# A minibinder against an ArsR-type helix-turn-helix protein

The binder covered a largely nonpolar, mostly helical surface, with polar residues along its rim, on an HTH arsR-type domain-containing protein from Micromonosporaceae. Every statement about binding here was inferred from predicted structures, and nothing was measured.

Target sequence: MAGQTFLEADSVAAAALLGAIASPVRWRLLAFLADGATRCVCELQPVAAVPTGLLSYHLRVLREAGLVRATRRGTRVYYTIVADLPEQLHRALPAPGYACADPSVDEAVTR

Starting binder, 74 residues: SDFEKLFEELVEALEEMGIDTKDIKKNFKEAKKYAKENFSPKKVKILEKLLERVFKKALAILKKRLKAKKKKNG

Modelled complex:
Amino acid sequence: MAGQTFLEADSVAAAALLGAIASPVRWRLLAFLADGATRCVCELQPVAAVPTGLLSYHLRVLREAGLVRATRRGTRVYYTIVADLPEQLHRALPAPGYACADPSVDEAVTR
Amino acid sequence: SDFEKLFEELVEALEEMGIDTKDIKKNFKEAKKYAKENFSPKKVKILEKLLERVFKKALAILKKRLKAKKKKNG
Repeated sequence: MAGQTFLEADSVAAAALLGAIASPVRWRLLAFLADGATRCVCELQPVAAVPTGLLSYHLRVLREAGLVRATRRGTRVYYTIVADLPEQLHRALPAPGYACADPSVDEAVTR
Repeated sequence: SDFEKLFEELVEALEEMGIDTKDIKKNFKEAKKYAKENFSPKKVKILEKLLERVFKKALAILKKRLKAKKKKNG
């Protein structure tokens, strides 16, 4: 009966993935990240247009579904798309050009 | 297009598993409208490629479930 145990985990994973993209807020975040850029949380706030706590929830959902990854650089957290692009752009990305002045937003997201 | 067909297949598969997809369908429609109205055509195309990969991954997971279900029934 390995198929039923396997099936339960697979259906939960598929529902979670589809649920992660079934939010206008999370779609806006994904659309903003879709070009492969690495962006700090402060750049994501105006795109999401929600309070910081709710932003951290949305980013967690995307991260746990495997759609984005977070990279900590000092006190700041940066997000990028996990999806395989034809070119891997992470090595060609400049240092983040946007300085977040609000480290509390980064702390809320990392929690 | 291809990502829209994949989305429809995914929704149908989830409904067969008893998952409520009403919010998923509504939110996908709203998100697509937003992207069309607010992003350049190039950015929309990049997003469509991303969604296509996401939907293919999810569909592959669900096809295993659907294949197992069909095998049990017949």

The starting design used three helices. The first lay against target A15 and L18, while the second crossed target A22, P24, W27 and R28. The long third helix ran from target A34 and I81, past L67 and L17, to L7 and S11. Each trial mutated the baseline, meaning the best design so far, and every mutation refers to a binder position.

## 1. L51→M, R53→G and K72→E

With L51→M, R53→G and K72→E in the third helix, the design was expected to bind about as well as the baseline, which stayed in place. Methionine covered target I21 and W27 as leucine had, a conservative exchange on a nonpolar patch. Glycine gave up only a glancing contact with target D84, and position 72 had no lasting partner before or after.

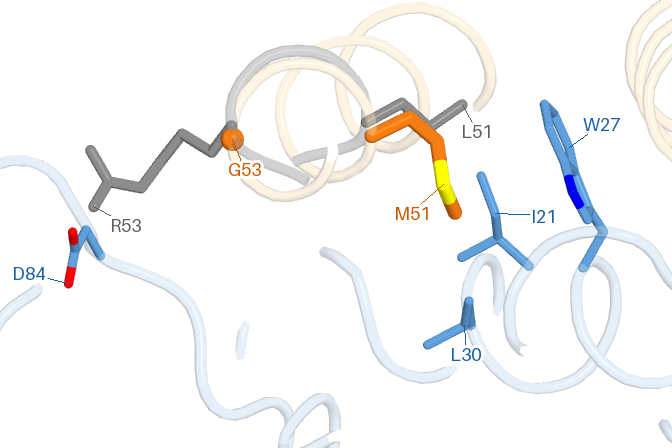
L51→M and R53→G near target I21, W27 and D84, with old side chains gray, new ones orange and target residues blue. Here and below, any dashes link polar atoms that lie close in one sampled model; the discussion ignores those that don't recur across predictions.

## 2. E30→F, A58→V and R65→Y

Combining E30→F in the second helix with A58→V and R65→Y in the third gave what was expected to be a weaker binder. Binder E30 had only brushed target P24, and A58 target A14 and L17, whereas R65 had rested on target L7 and hydrogen-bonded to S11. Losing that arginine may have mattered, but the variant could not be placed reliably, so its contacts offered no explanation.

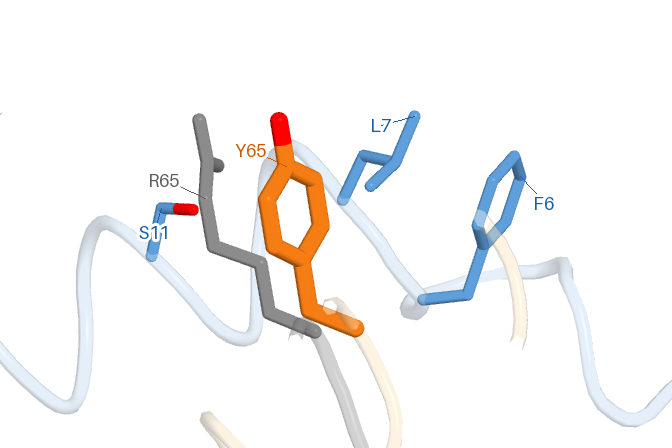
R65→Y beside target F6, L7 and S11.

## 3. M17→E, L47→E and R65→E

A weaker binder was also expected from M17→E, L47→E and R65→E, leaving the starting design as the baseline. Binder M17, in the first helix, had grazed target S11, beside R65. Binder L47 had nestled among target W27, L30, A31 and A34, where burying a charge would probably be costly. With three mutations and an uncertain binding position, the cause remained open.

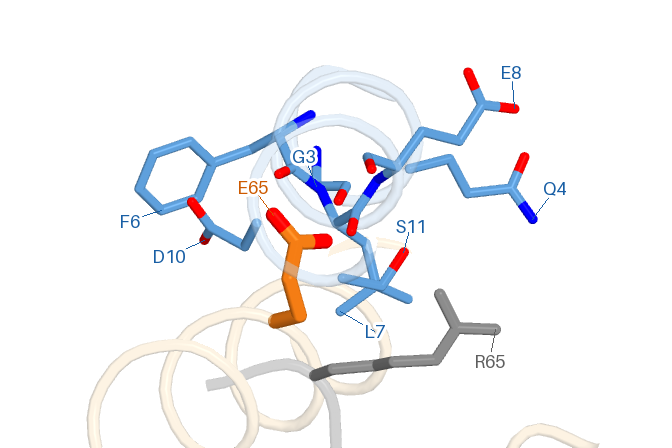
R65→E near target L7, D10 and S11, with the variant laid onto the earlier design's pose.

## 4. V54→H

V54→H, midway along the third helix, was expected to make a much stronger binder and became the baseline. Valine had touched target L17 and L67; histidine kept both and extended to V82. Its longer, flat side chain plausibly filled the site better while offering polar atoms to nearby backbone. Binder L51 also gained target L67, although other contacts were lost, including that of binder F28 with target W27.

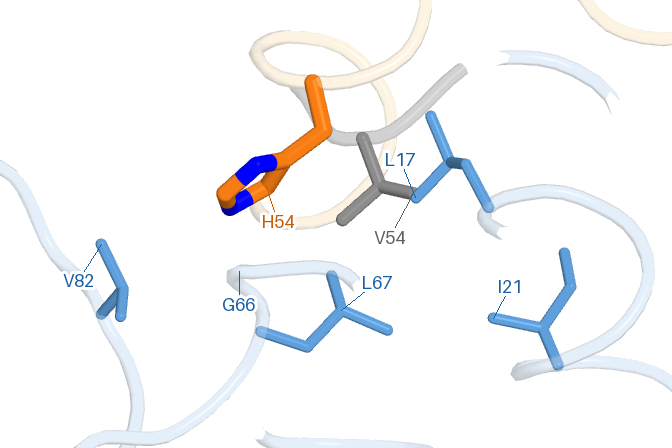
V54→H among target L17, L67 and V82.

## 5. Y34→I

The variant carrying Y34→I in the second helix was expected to be a weaker binder and was dropped. Tyrosine had lain against target P24 and R28 and formed a hydrogen bond to the arginine. Isoleucine retained only P24. Shorter and without a hydroxyl, it apparently could not replace tyrosine's combination of reach and hydrogen bonding at this polar edge.

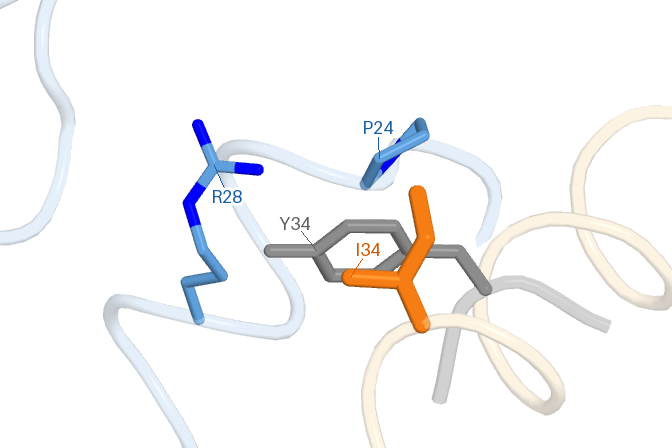
Y34→I beside target P24 and R28.

## 6. Y34→W and F55→W

Together, Y34→W and F55→W were expected to yield a much weaker binder, so the baseline stood. Binder W34 still met target R28 but lost the hydrogen bond and the contact with P24. In the third helix, W55 kept phenylalanine's partners, target L17, L18 and I21. Nearby, however, binder L51 lost target W27 and H54 lost target V82. That suggested crowding by the larger ring, though the effects of the two tryptophans could not be separated.

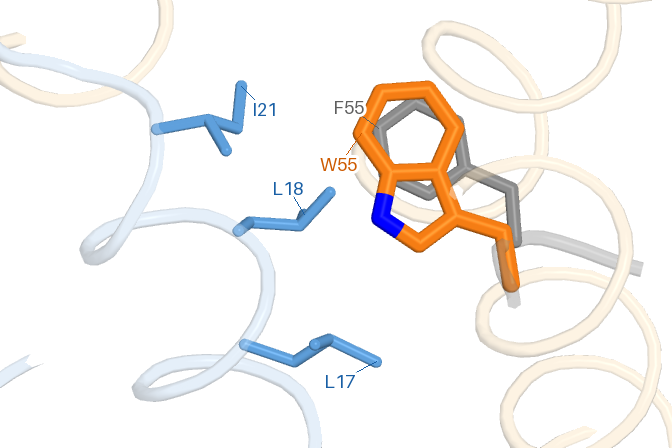
F55→W against target L17, L18 and I21.

## 7. L62→M, R65→N and K69→W

Late in the third helix, L62→M, R65→N and K69→W produced a design expected to be a weaker binder, and none was kept. Methionine held leucine's contacts with target D10 and A14 but lost S11. Binder R65, which in this baseline formed a salt bridge with target D10, gave way to an asparagine making a neutral hydrogen bond. Tryptophan newly reached target L7, perhaps too little to repay the loss of charge pairing.

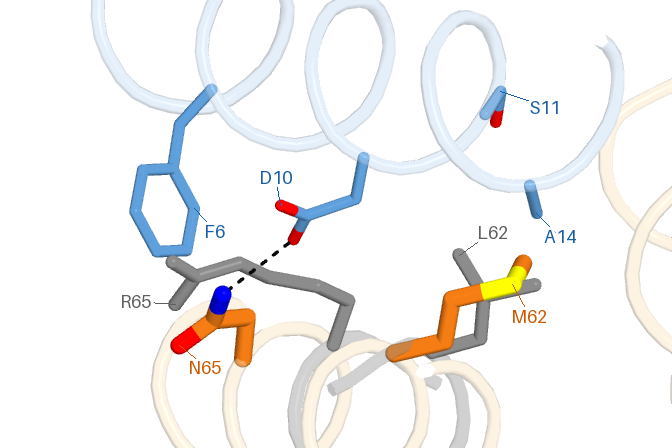
R65→N and L62→M near target F6, D10, S11 and A14, with the old binder laid onto the new pose.

## 8. N27→K, A31→T and I61→K

The design with N27→K, A31→T and I61→K was expected to be a stronger binder, and all three entered the baseline. In the second helix, threonine preserved alanine's contacts with target A22, S23 and W27 and added a hydrogen bond to the S23 backbone. Binder K27 touched target A22 more lightly than asparagine had, while K61 stayed against target D10, bringing a complementary charge. The new hydrogen bond was a plausible contributor, but no variant isolated it.

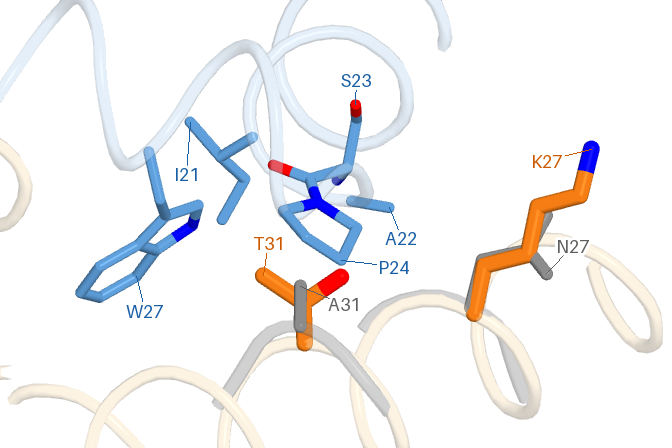
A31→T and N27→K beside target A22, S23 and W27.

## 9. K27→E, L47→Y and R53→D

K27→E, L47→Y and R53→D led to an expected weaker binder and were discarded. Glutamate settled against target A22. Tyrosine kept leucine's partners, target W27, L30 and A31, but binder K32 and K43 lost their contacts with that patch, possibly because of its bulk. At position 53, an arginine resting on target L85 became an aspartate close to target D84, where the negative charges probably repelled each other.

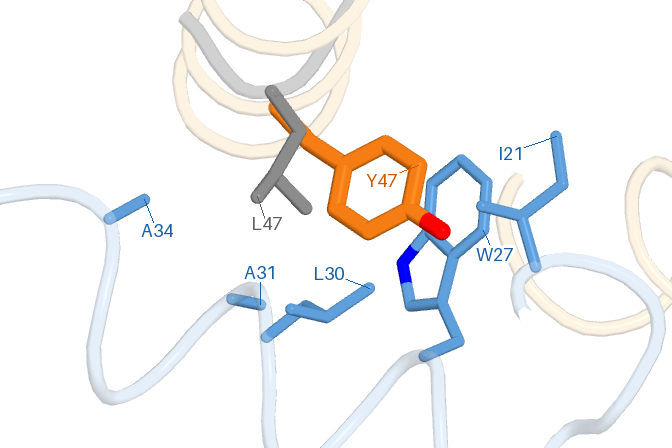
L47→Y among target W27, L30, A31 and A34.

## 10. L50→I and F55→L

A stronger binder was expected from L50→I and F55→L, and this third-helix pair was carried forward. Leucine at position 50 had contacted target I81; isoleucine, which branches nearer the backbone, also met A34 and A83. Binder L55 kept target L17 and I21 but released L18. In the first helix, F7 gained target I21 and L10 gained target A14. The helices may have settled into a better fit, although neither mutation was tested alone.

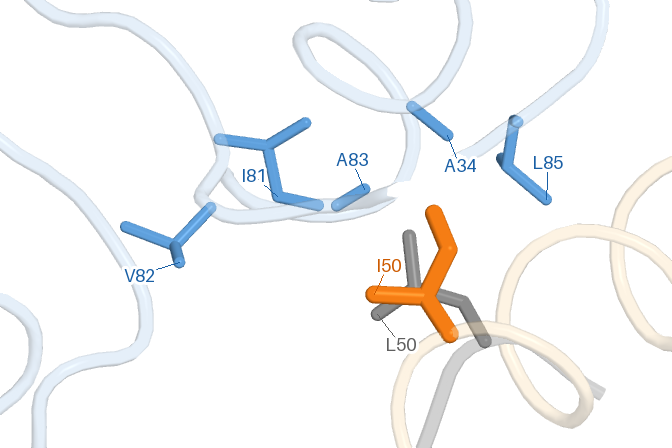
L50→I beside target A34, I81 and A83.

## 11. M17→S, I19→A and R53→Y

After M17→S, I19→A and R53→Y, expected binding was essentially unchanged, as was the baseline. Serine exchanged methionine's packing against target L7 and S11 for a hydrogen bond to S11. In the adjoining loop, alanine lost isoleucine's faint touch on that same residue. Tyrosine stayed against target D84 without arginine's hydrogen bond to its backbone or contact with L85. These changes may have been minor or may have offset one another.

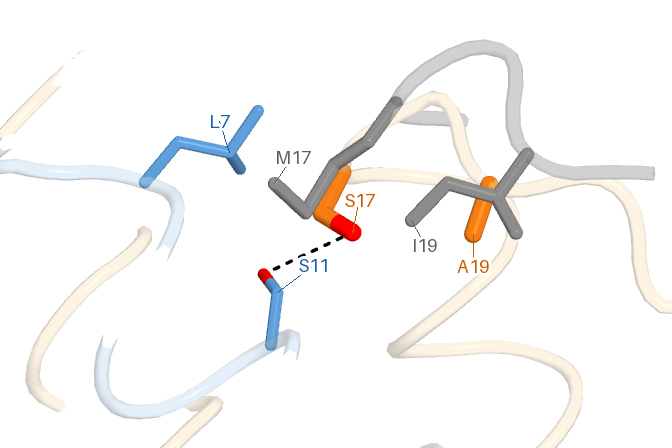
M17→S and I19→A near target L7 and S11.

## 12. L47→I

L47→I was expected to give a comparable binder and was not adopted. Isoleucine held target W27 and A31 but lost L30, while binder K43 gained a hydrogen bond to the backbone of target A31. This nonpolar site seemed to accept either branching pattern in an aliphatic side chain of the same size.

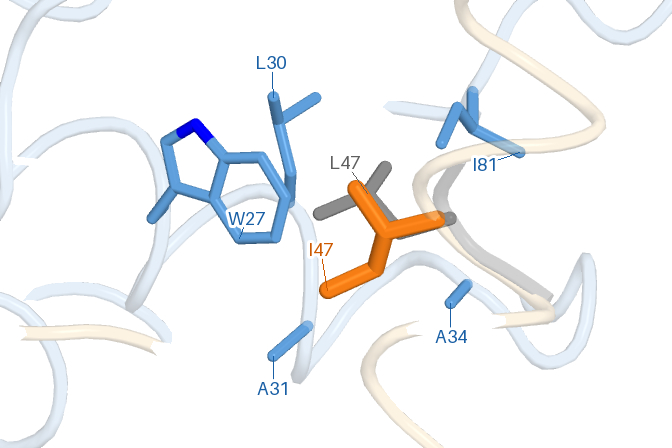
L47→I among target W27, L30 and A31.

## 13. K43→R

With K43→R, early in the third helix, the design was expected to be neither a stronger nor a weaker binder, so lysine remained. Lysine had no persistent partner in this baseline, whereas arginine lay against target A31 and hydrogen-bonded to its backbone. The added contact did not explain the outcome, though an exposed hydrogen bond often gains little over one to water.

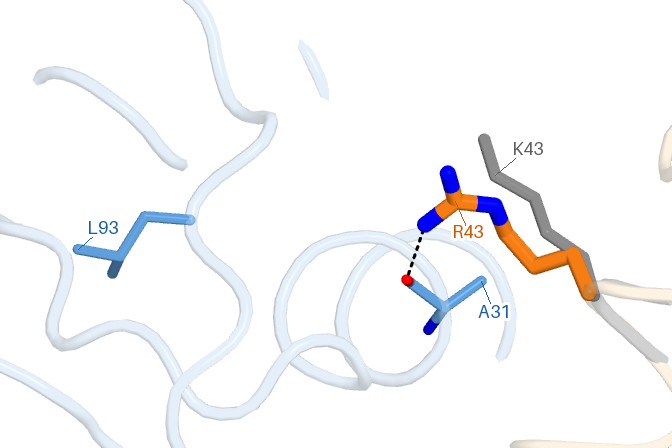
K43→R near target A31 and L93.

## 14. K42→I, R53→Y and A58→N

The third-helix mutations K42→I, R53→Y and A58→N left expected binding about level and were not retained. Position 42 stayed clear of the interface. Tyrosine again kept target D84 while giving up arginine's backbone hydrogen bond and contact with L85. Asparagine leaned on target L17, which alanine had hardly reached. Together with trial 11, this suggested that the hydrogen bond from binder R53 was dispensable.

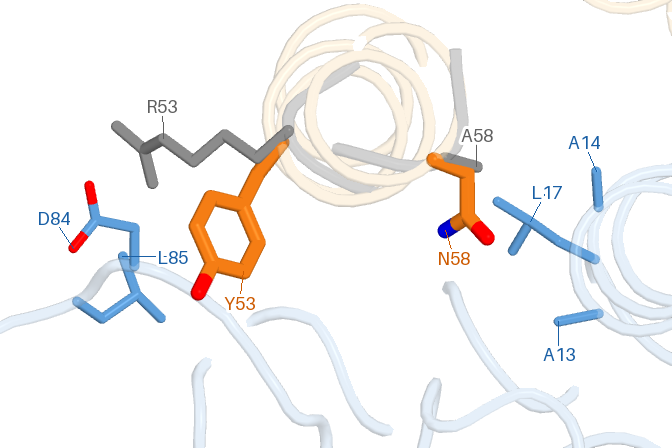
R53→Y and A58→N near target A14, L17, D84 and L85.

## 15. A58→T

On its own, A58→T was expected to make a similarly strong binder, and the baseline kept alanine. Threonine turned a marginal contact with target L17 into packing against both A14 and L17, while binder R53 lost its hydrogen bond to target D84. There appeared to be room for a slightly larger side chain, but little reward for filling it with a partly polar one.

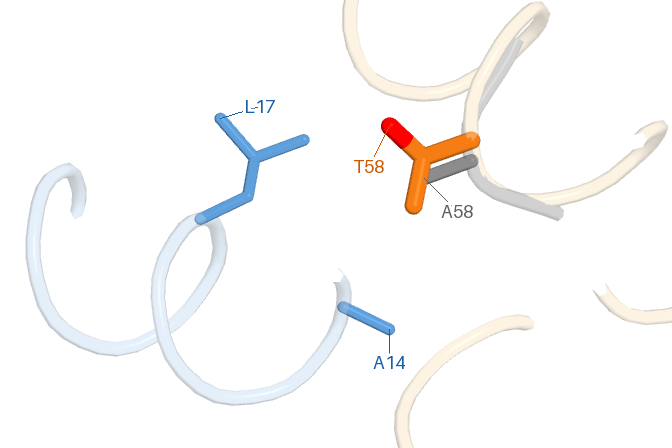
A58→T against target A14 and L17.

## 16. F7→Y and L55→M

Pairing F7→Y with L55→M made no clear difference to expected binding, and neither was kept. In the first helix, tyrosine retained target L18 but lost I21. Methionine only skimmed target L17 and L18, where leucine had sat against L17 and I21. New contacts elsewhere, including binder L14 with target L18 and binder K32 with target W27, may have compensated.

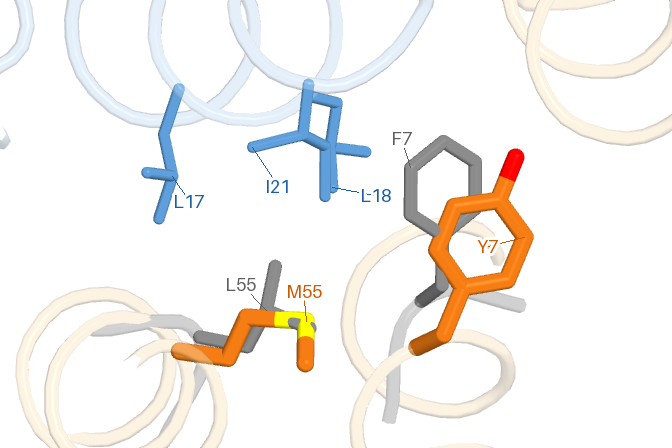
L55→M and F7→Y near target L17, L18 and I21.

## The final design

The best design came from trial 10 and carried N27→K, A31→T, L50→I, V54→H, F55→L and I61→K. It was expected to be a much stronger binder than the start, and its interface was predicted with confidence.

Final sequence: SDFEKLFEELVEALEEMGIDTKDIKKKFKETKKYAKENFSPKKVKILEKILERHLKKALAKLKKRLKAKKKKNG

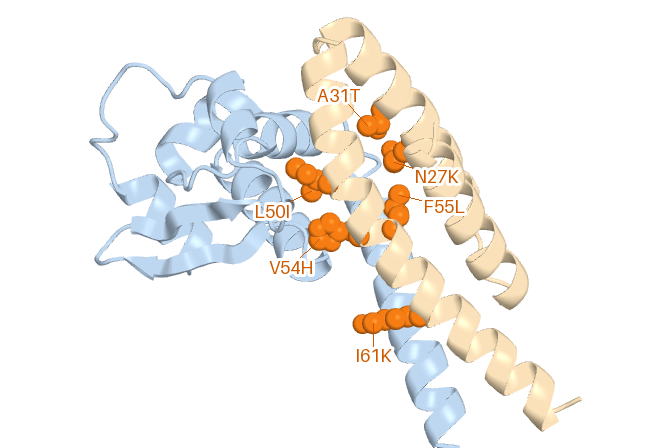
The whole final complex, with the target pale blue, the binder pale orange and side chains that differ from the start as orange spheres.

## What the predictions favored

The predictions favored a nonpolar core, with binder F3, F7, L10, L47, L51 and L55 covering the patch around target L17, L18, I21 and W27, and binder I50 reaching target A34, I81 and A83. The clearest single gain was histidine at position 54, which in the final model lay against target L17, L67 and V82 and hydrogen-bonded to the V82 backbone.

Around that core, they favored tyrosine at position 34 for target R28. On the less direct evidence of combined mutations, they also favored threonine at 31 for the target S23 backbone and arginine at 65 for target D10. Extra contacts from binder positions 43 and 58 brought no expected benefit.

The predictions argued most directly against isoleucine at binder position 34. Tryptophan at 34 and 55, glutamate or tyrosine at 47, aspartate at 53 beside target D84, and every replacement of R65 also looked worth avoiding, although each was tested only alongside other mutations.